Client: The target is Holliday junction resolvase RecU from Exiguobacterium: MARKANLGKYLEKLVLQSNHVYLMRQEAVIHQAHAAVTTLKGGKWFYDKKAGLDFYGVYDGKYITFDTKETENKTSFPLKNIKHHQYDTMIRTIKQNGISFFLVRFNYFGETYYLSAEQTRHWWEQQKDGRKSIPYAWFQDNCRVVKSQSAAALDWLSVVREELGDD

The starting minibinder is: QDISEDDEIYVVFMVSIDNMKSSGDASPEDIKILLKLNDQHYKENVVTSKQYDEVKKELEELMKQ

Predicted starting complex, target first:
Amino acid sequence: MARKANLGKYLEKLVLQSNHVYLMRQEAVIHQAHAAVTTLKGGKWFYDKKAGLDFYGVYDGKYITFDTKETENKTSFPLKNIKHHQYDTMIRTIKQNGISFFLVRFNYFGETYYLSAEQTRHWWEQQKDGRKSIPYAWFQDNCRVVKSQSAAALDWLSVVREELGDD
Amino acid sequence: QDISEDDEIYVVFMVSIDNMKSSGDASPEDIKILLKLNDQHYKENVVTSKQYDEVKKELEELMKQ
């Protein structure tokens, strides 16, 4: 059906709807970041070089930030799809006892996986001397699949709760 | 094939609706949330009147169950 819906934005829209449901249920407050813009004289502008992930907010008193990643690759997720500043933000966040992760969609399979900060750290730190991609089979074996749940089109919050040991 | 933004919004609603139908997990509160969001999208002109009407009909049918 809509398997090929605007691939770079479909996962984002699933998340935006889920975030709206969470807001109305009073479960989490999540905003979407926009690139900072610095306006110059004469109407010129440029994107500010700002560290950050696309989504951020508060869940249960904790700072949460995460990003969405889509790939057409059927066998692996390339680590180059994660920018250095995104990794840095993730690590800084968890060091402050915050929550950070990637939602990774393999578009061919229509599956979205939760990639934790610690799982990301494992692959990121080995890429200099090892693999530069995470195998799809590894996601199948080691990551939670994120599914729709009632009105939430992609229920990533239930996975966060499970990771934290919340009921 | 490129899918328009309004088609993507419609498809995302249908994911939630189909899930609520198949699971039987369709609380009145969740349905009301989606009804309000559908109204907001129509007011903002990000969906067509046909898409708005179809989503509204599906949600109202779920509410009756």
């Amino acid at each position: 059906m809509a398997r090929k819906a605007n691939l770079g934005k479909y996962l984002e829209k699933l998340v935006l709807q889920s975030n709206h449901v969470y807001l109305m249920r009073q479960e989490a407050v999540i905003h979407q970041a926009h690139a900072a813009v610095t306006t110059l004289k004469g109407g010129k502008w440029f994107y500010d070089k700002k560290a950050g992930l696309d989504f951020y907010g508060v869940y249960d008193g904790k700072y949460i930030t995460f990003d969405t990643k889509e790939t057409e690759n059927k066998t692996s997720f390339p680590l180059k799809n994660i920018k250095h500043h995104q990794y840095d933000t993730m690590i800084r966040t968890i060091k402050q006892n915050g929550i950070s992760f990637f939602l990774v969609r393999f578009n061919y399979f229509g599956e979205t996986y939760y990639l934790s900060a610690e799982q990301t750290r494992h692959w990121w730190e080995q890429q200099k001397d090892g693999r530069k991609s995470i195998p799809y089979a590894w996601f199948q074996d080691n990551c939670r699949v994120v599914k729709s749940q009632s009105a939430a089109a992609l229920d990533w919050l239930s996975v966060v709760r499970e990771e934290l040991g919340d009921d | 094939q490129d899918i328009s933004e309004d088609d993507e919004i419609y498809v995302v609603f249908m994911v939630s609706i189909d899930n609520m139908k198949s699971s039987g997990d369709a609380s009145p509160e969740d349905i009301k949330i989606l009804l309000k969001l559908n109204d907001q999208h129509y007011k903002e002109n990000v969906v067509t009147s046909k898409q708005y009407d179809e989503v509204k009909k599906e949600l109202e049918e779920l509410m009756k169950q």

Consultant: Every structure and outcome here is a computed prediction, with nothing measured in a lab.

Client: Does E5W/D30N make the binder bind the target better?

Consultant: No, it is predicted to bind far worse. Binder D30 forms a salt bridge with target R25 and a hydrogen bond to target S150; neutral N30 hydrogen-bonds only to R25. W5, like E5, touches target K13. The lost charge pair may matter, but neither substitution is tested alone.

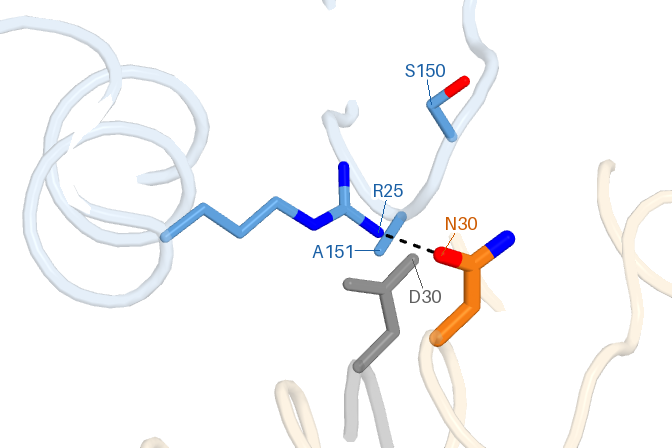
D30N beside target R25, S150 and A151, with the old side chain gray, the new one orange and target residues blue. The close-ups each come from a single predicted structure, whose polar contacts are dashed; the text follows the consensus of the predictions, so the two can differ.

Client: Would E8D/D30G be worth keeping for binding purposes?

Consultant: No, predicted binding declines. The shorter D8 keeps the salt bridge to target K13 but loses the hydrogen bond to target N6. G30 gives up the bridge to target R25, although binder E29 forms one instead, perhaps softening the loss.

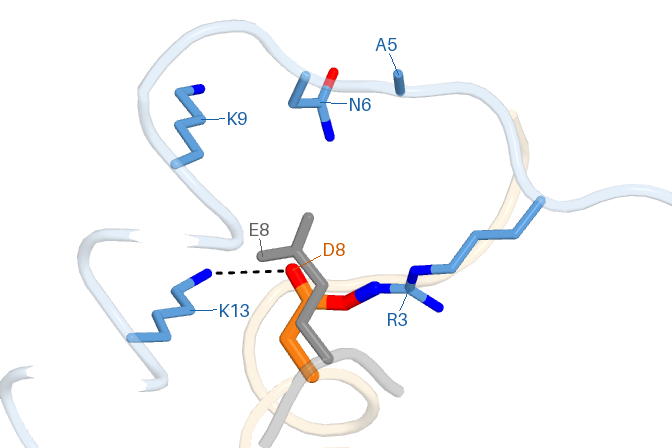
E8D near target N6, K9 and K13.

Client: After N19H/D25S, does the binder bind more or less avidly?

Consultant: Far less avidly, the prediction suggests. Binder N19 hydrogen-bonds to both S148 and S150 in a target loop, while H19 bonds only to the S148 backbone. S25 loses the backbone hydrogen bond D25 makes to target S150. Both substitutions probably loosen the hold on this loop.

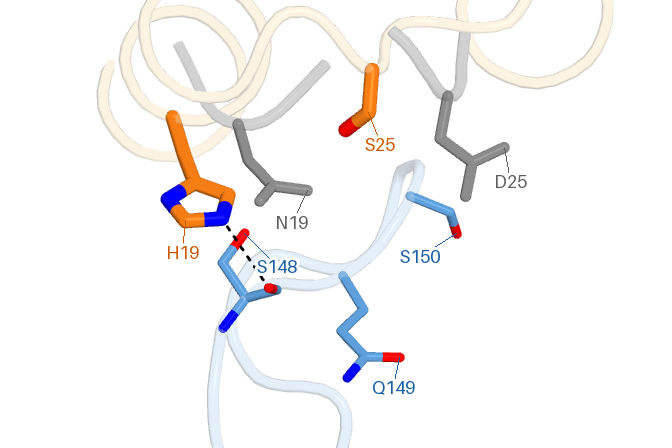
N19H/D25S beside target S148, Q149 and S150.

Client: Would the Q1S/V12A mutant be preferred over the parent sequence?

Consultant: No, the parent sequence is predicted to bind better. Binder V12 nestles among target Y10, K13, L14 and Q17, and alanine reaches only the last two. Binder Q1 hardly engages the target, so poorer filling at position 12 is the likelier cause.

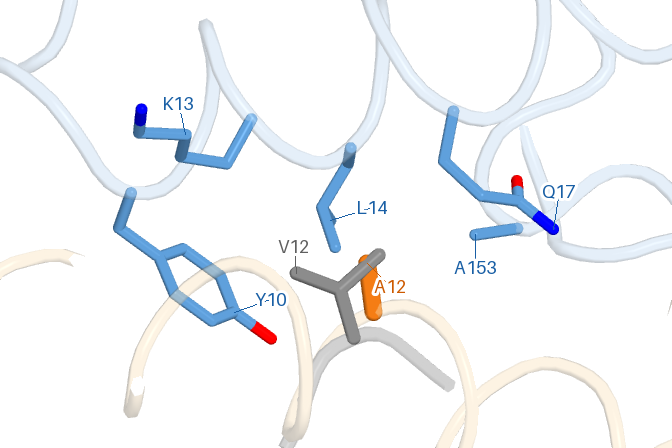
V12A among target Y10, K13, L14 and Q17.

Client: Does N19E/I33L improve binding?

Consultant: No, predicted binding is far worse, and the mutant cannot be placed reliably, so its contacts are unknown. In the parent sequence, N19 bonds to the target loop and I33 rests against target V21 and M24. Disturbing either could be responsible.

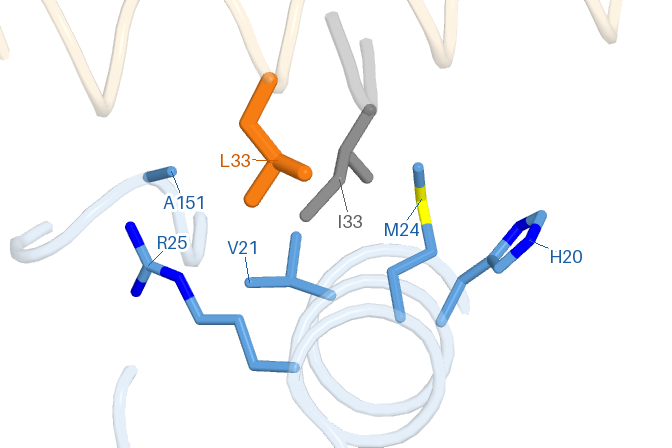
I33L near target V21, M24 and R25.

Client: If E8Q/I33L were adopted, would it be worth keeping?

Consultant: No, modelled binding declines sharply. Q8 still touches target K13 but loses the salt bridge, along with the hydrogen bond to target N6. L33 keeps target M24 but loses V21, suggesting that branching matters on this nonpolar patch.

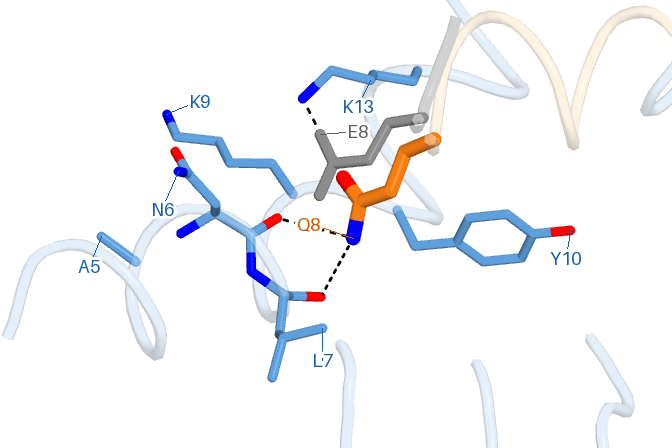
E8Q near target N6, Y10 and K13.

Client: Is binding more or less avid after S16L/I33W?

Consultant: Far less avid, by prediction, with no dependable placement of the binder. Its small S16 hydrogen-bonds to target Q17 and the backbone of target A151. A leucine side chain cannot do that, and both larger residues may crowd the interface.

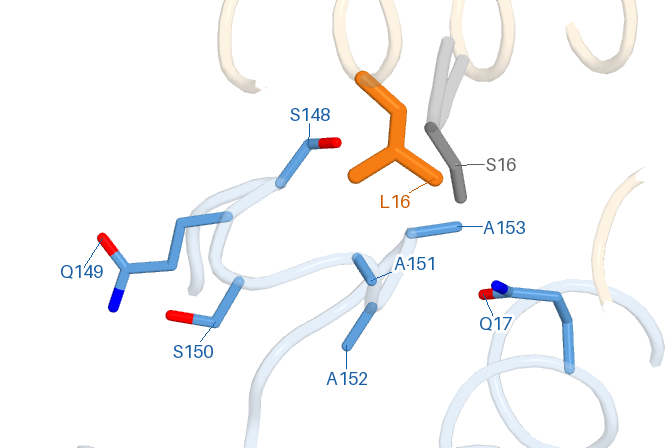
S16L beside target Q17 and A151.

Client: Would V15L/N19H be preferred for engaging the target?

Consultant: No, the parent sequence is expected to bind far better. Its V15 touches target A153, on the loop that N19 holds. The mutant has no trustworthy bound structure, but another setback involving N19 hints that this amide is hard to replace.

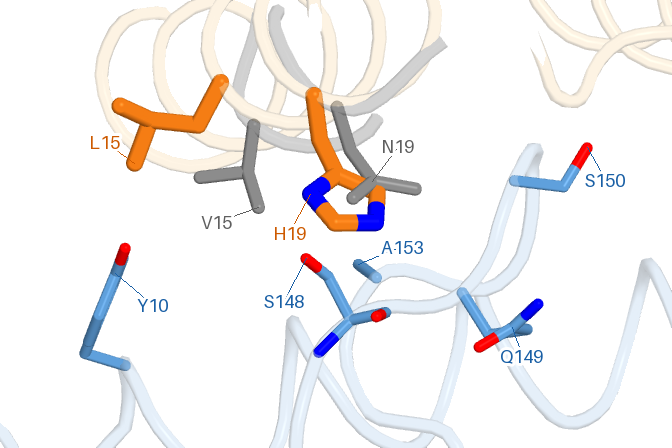
V15L/N19H laid onto the parent sequence's pose, near target S148, S150 and A153.

Client: Does E5D/M20R make it bind better?

Consultant: No, computed binding is far worse, and where the mutant sits is uncertain. Binder E5 originally touches target K13, and M20 lies against target S150 and A151. Arginine may suit that spot poorly, being charged, though the shorter D5 could contribute.

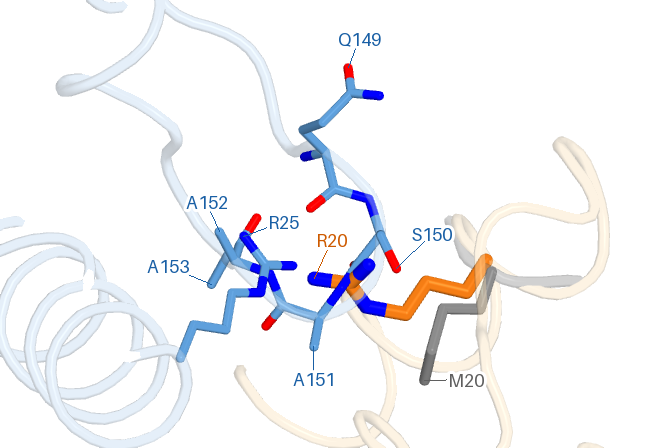
M20R laid onto the parent sequence's pose, near target R25, S150 and A151.

Client: Would D2Y/E8I be worth adopting?

Consultant: Yes, predicted binding improves, and this becomes the parent sequence. I8 trades polar bonds to target N6 and K13 for packing against Y10 and K13, whose ring and long aliphatic stem plausibly suit a hydrophobic neighbor. In the binder's opening loop, Y2 reaches target A5, where D2 has no lasting contact. Either substitution could supply the gain.

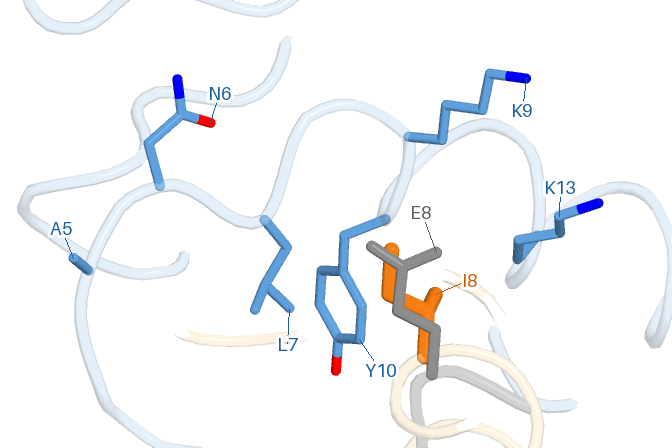
E8I beside target N6, Y10 and K13.

Client: After S16P/L37F, does it bind more or less avidly?

Consultant: Far less avidly in the model, and the binder shifts position. P16 loses the hydrogen bonds to target Q17 and A151, and proline may distort the first helix. F37 touches target Q17 as well as H20, so its bulk could also drive the shift.

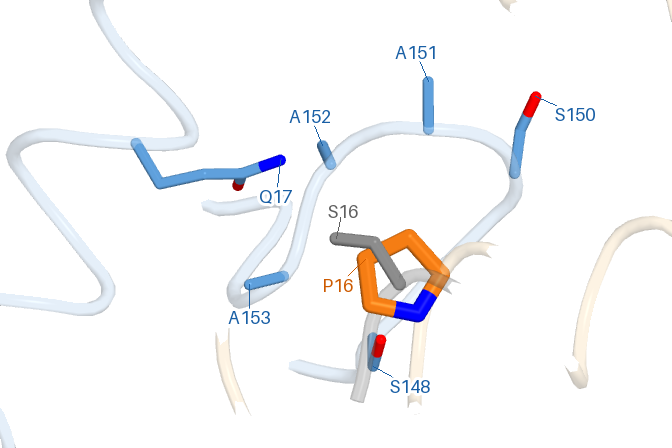
S16P near target Q17, A151 and A153.

Client: Would S4P/K36D be preferred over the parent sequence?

Consultant: Yes, it is predicted to bind better and becomes the parent sequence, retaining D2Y/E8I. Neither position steadily touches the target before or after, so direct contacts don't explain it. Elsewhere, binder Y2, I8 and L34 gain contacts with target R3, K9 and Q17, respectively. Proline might stiffen the opening loop.

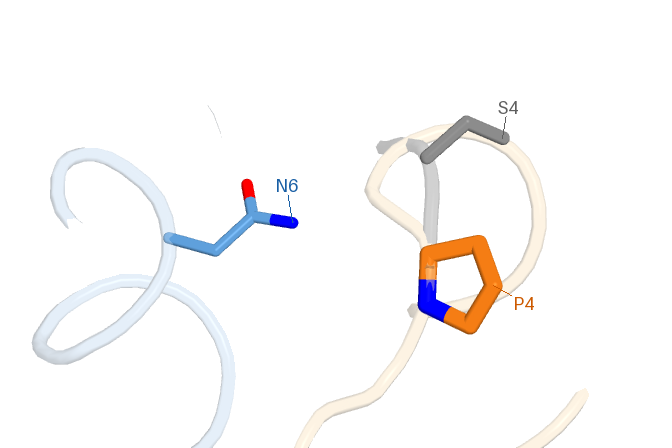
S4P near target N6, with the old binder laid onto the new pose.

Client: Does S27P/L34I make the binder bind better?

Consultant: No, predicted binding stays about the same, so the parent sequence stands. I34 keeps target A151 but loses Q17, and P27 only grazes target S150. Binder S16 also loses its hydrogen bond to target Q17, which may therefore be dispensable.

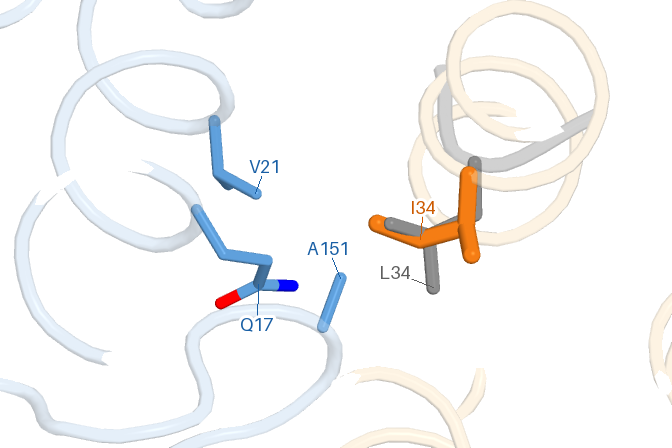
L34I among target Q17, V21 and A151.

Client: If F13Y/L37I were adopted, would it be worth keeping?

Consultant: No, expected binding falls steeply. Binder F13 only brushes target Q17, and Y13 has no stable contact. I37 still meets target H20, while binder L34 loses target Q17. These small changes don't explain so large a drop.

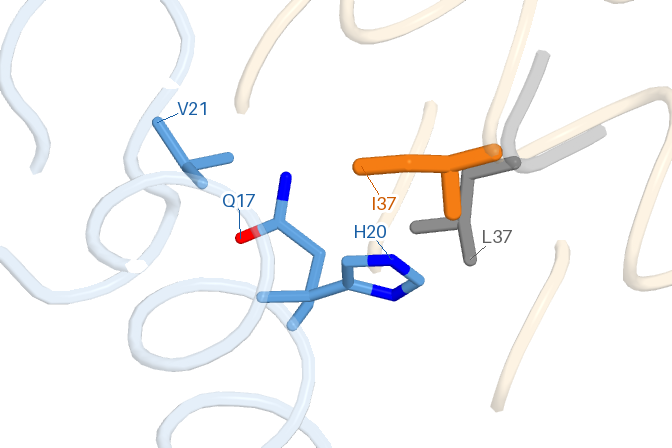
L37I beside target Q17, H20 and V21.

Client: Is binding more or less avid with E5N/L37A?

Consultant: Less avid, the prediction suggests. N5 gains a hydrogen bond to target N6, but A37 scarcely reaches target H20, against which leucine rests. The lost packing may outweigh the new bond.

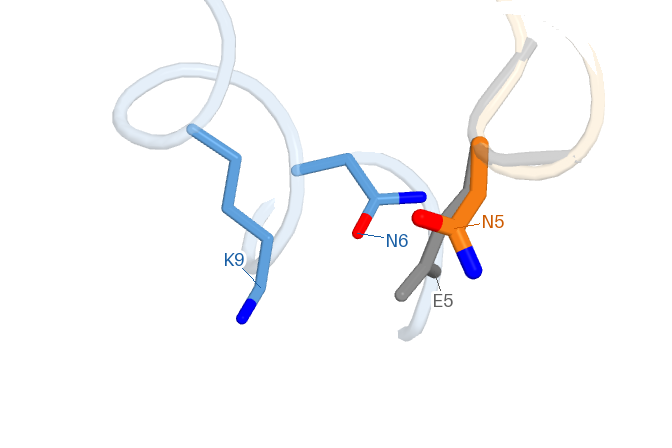
E5N near target N6 and K9.

Client: Would the F13L/V15L mutant be preferred?

Consultant: No; neither it nor the parent sequence is predicted to bind better, so it is set aside. L13, like F13, only skims target Q17, and position 15 swaps target A153 for S148. This tolerance points toward N19H as the trouble in V15L/N19H, although the backgrounds differ.

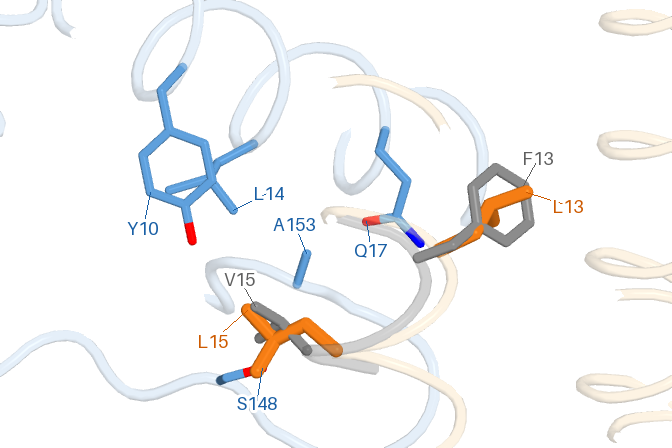
F13L/V15L near target Q17, S148 and A153.

Client: Does Y2L/L34H improve binding?

Consultant: No, it is predicted to bind worse. L2 loses tyrosine's contact with target R3. H34 adds hydrogen bonds to target Q17 and the A151 backbone, but these may not repay the cost of burying a polar ring where leucine sits. The two effects can't be separated.

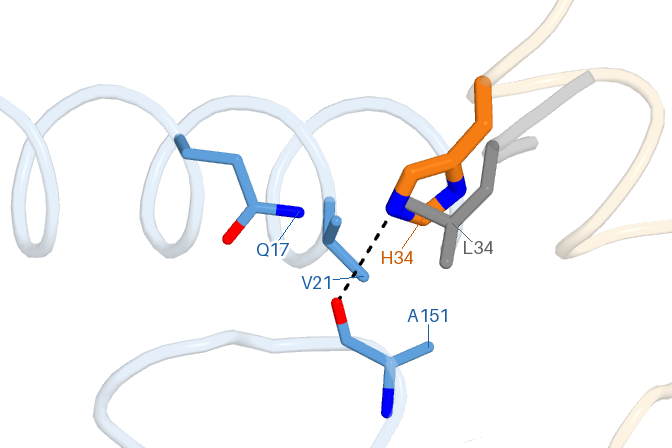
L34H among target Q17, V21 and A151.

Client: Which design is best overall?

Consultant: The one carrying D2Y/S4P/E8I/K36D, with a confidently modelled interface and better predicted binding than the start: QYIPEDDIIYVVFMVSIDNMKSSGDASPEDIKILLDLNDQHYKENVVTSKQYDEVKKELEELMKQ

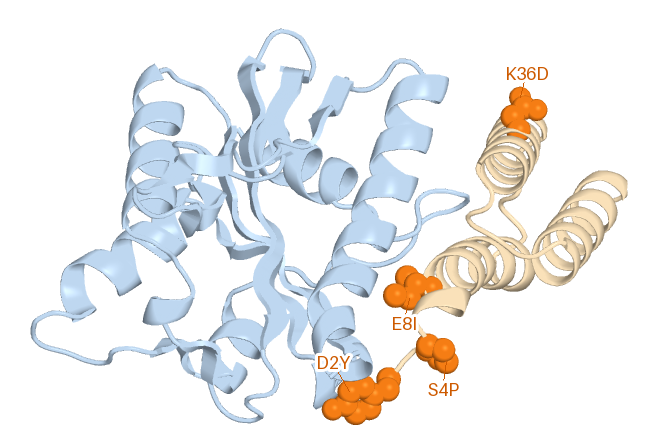
The final complex, with the target pale blue, the binder pale orange and side chains that differ from the start as orange spheres.

Client: What does this target want from a binder?

Consultant: The predictions favor hydrophobic side chains along the target's helical surface: binder I8 and V12 against target Y10 and K13, I33 against target V21 and M24, L34 between target Q17 and A151, and L37 against target H20.

At the target loop from S148 to A153, they favor compact hydrogen-bonding residues, binder S16 and N19, supported by M20 and the D25 backbone, plus an acidic D30 pairing with target R25. Binder Y2, P4 and D36 belong to favored pairs, though their individual value is unresolved. Leucine appears tolerated at binder positions 13 and 15, as is isoleucine at 34.

Since every mutant carries paired substitutions, the cautions are inferences. In the binder, the predictions argue against shrinking V12 or L37, reshaping I33 or L37, putting bulk or proline at 16, replacing N19, removing the charge at 30, and placing charged or polar groups at 20 or 34.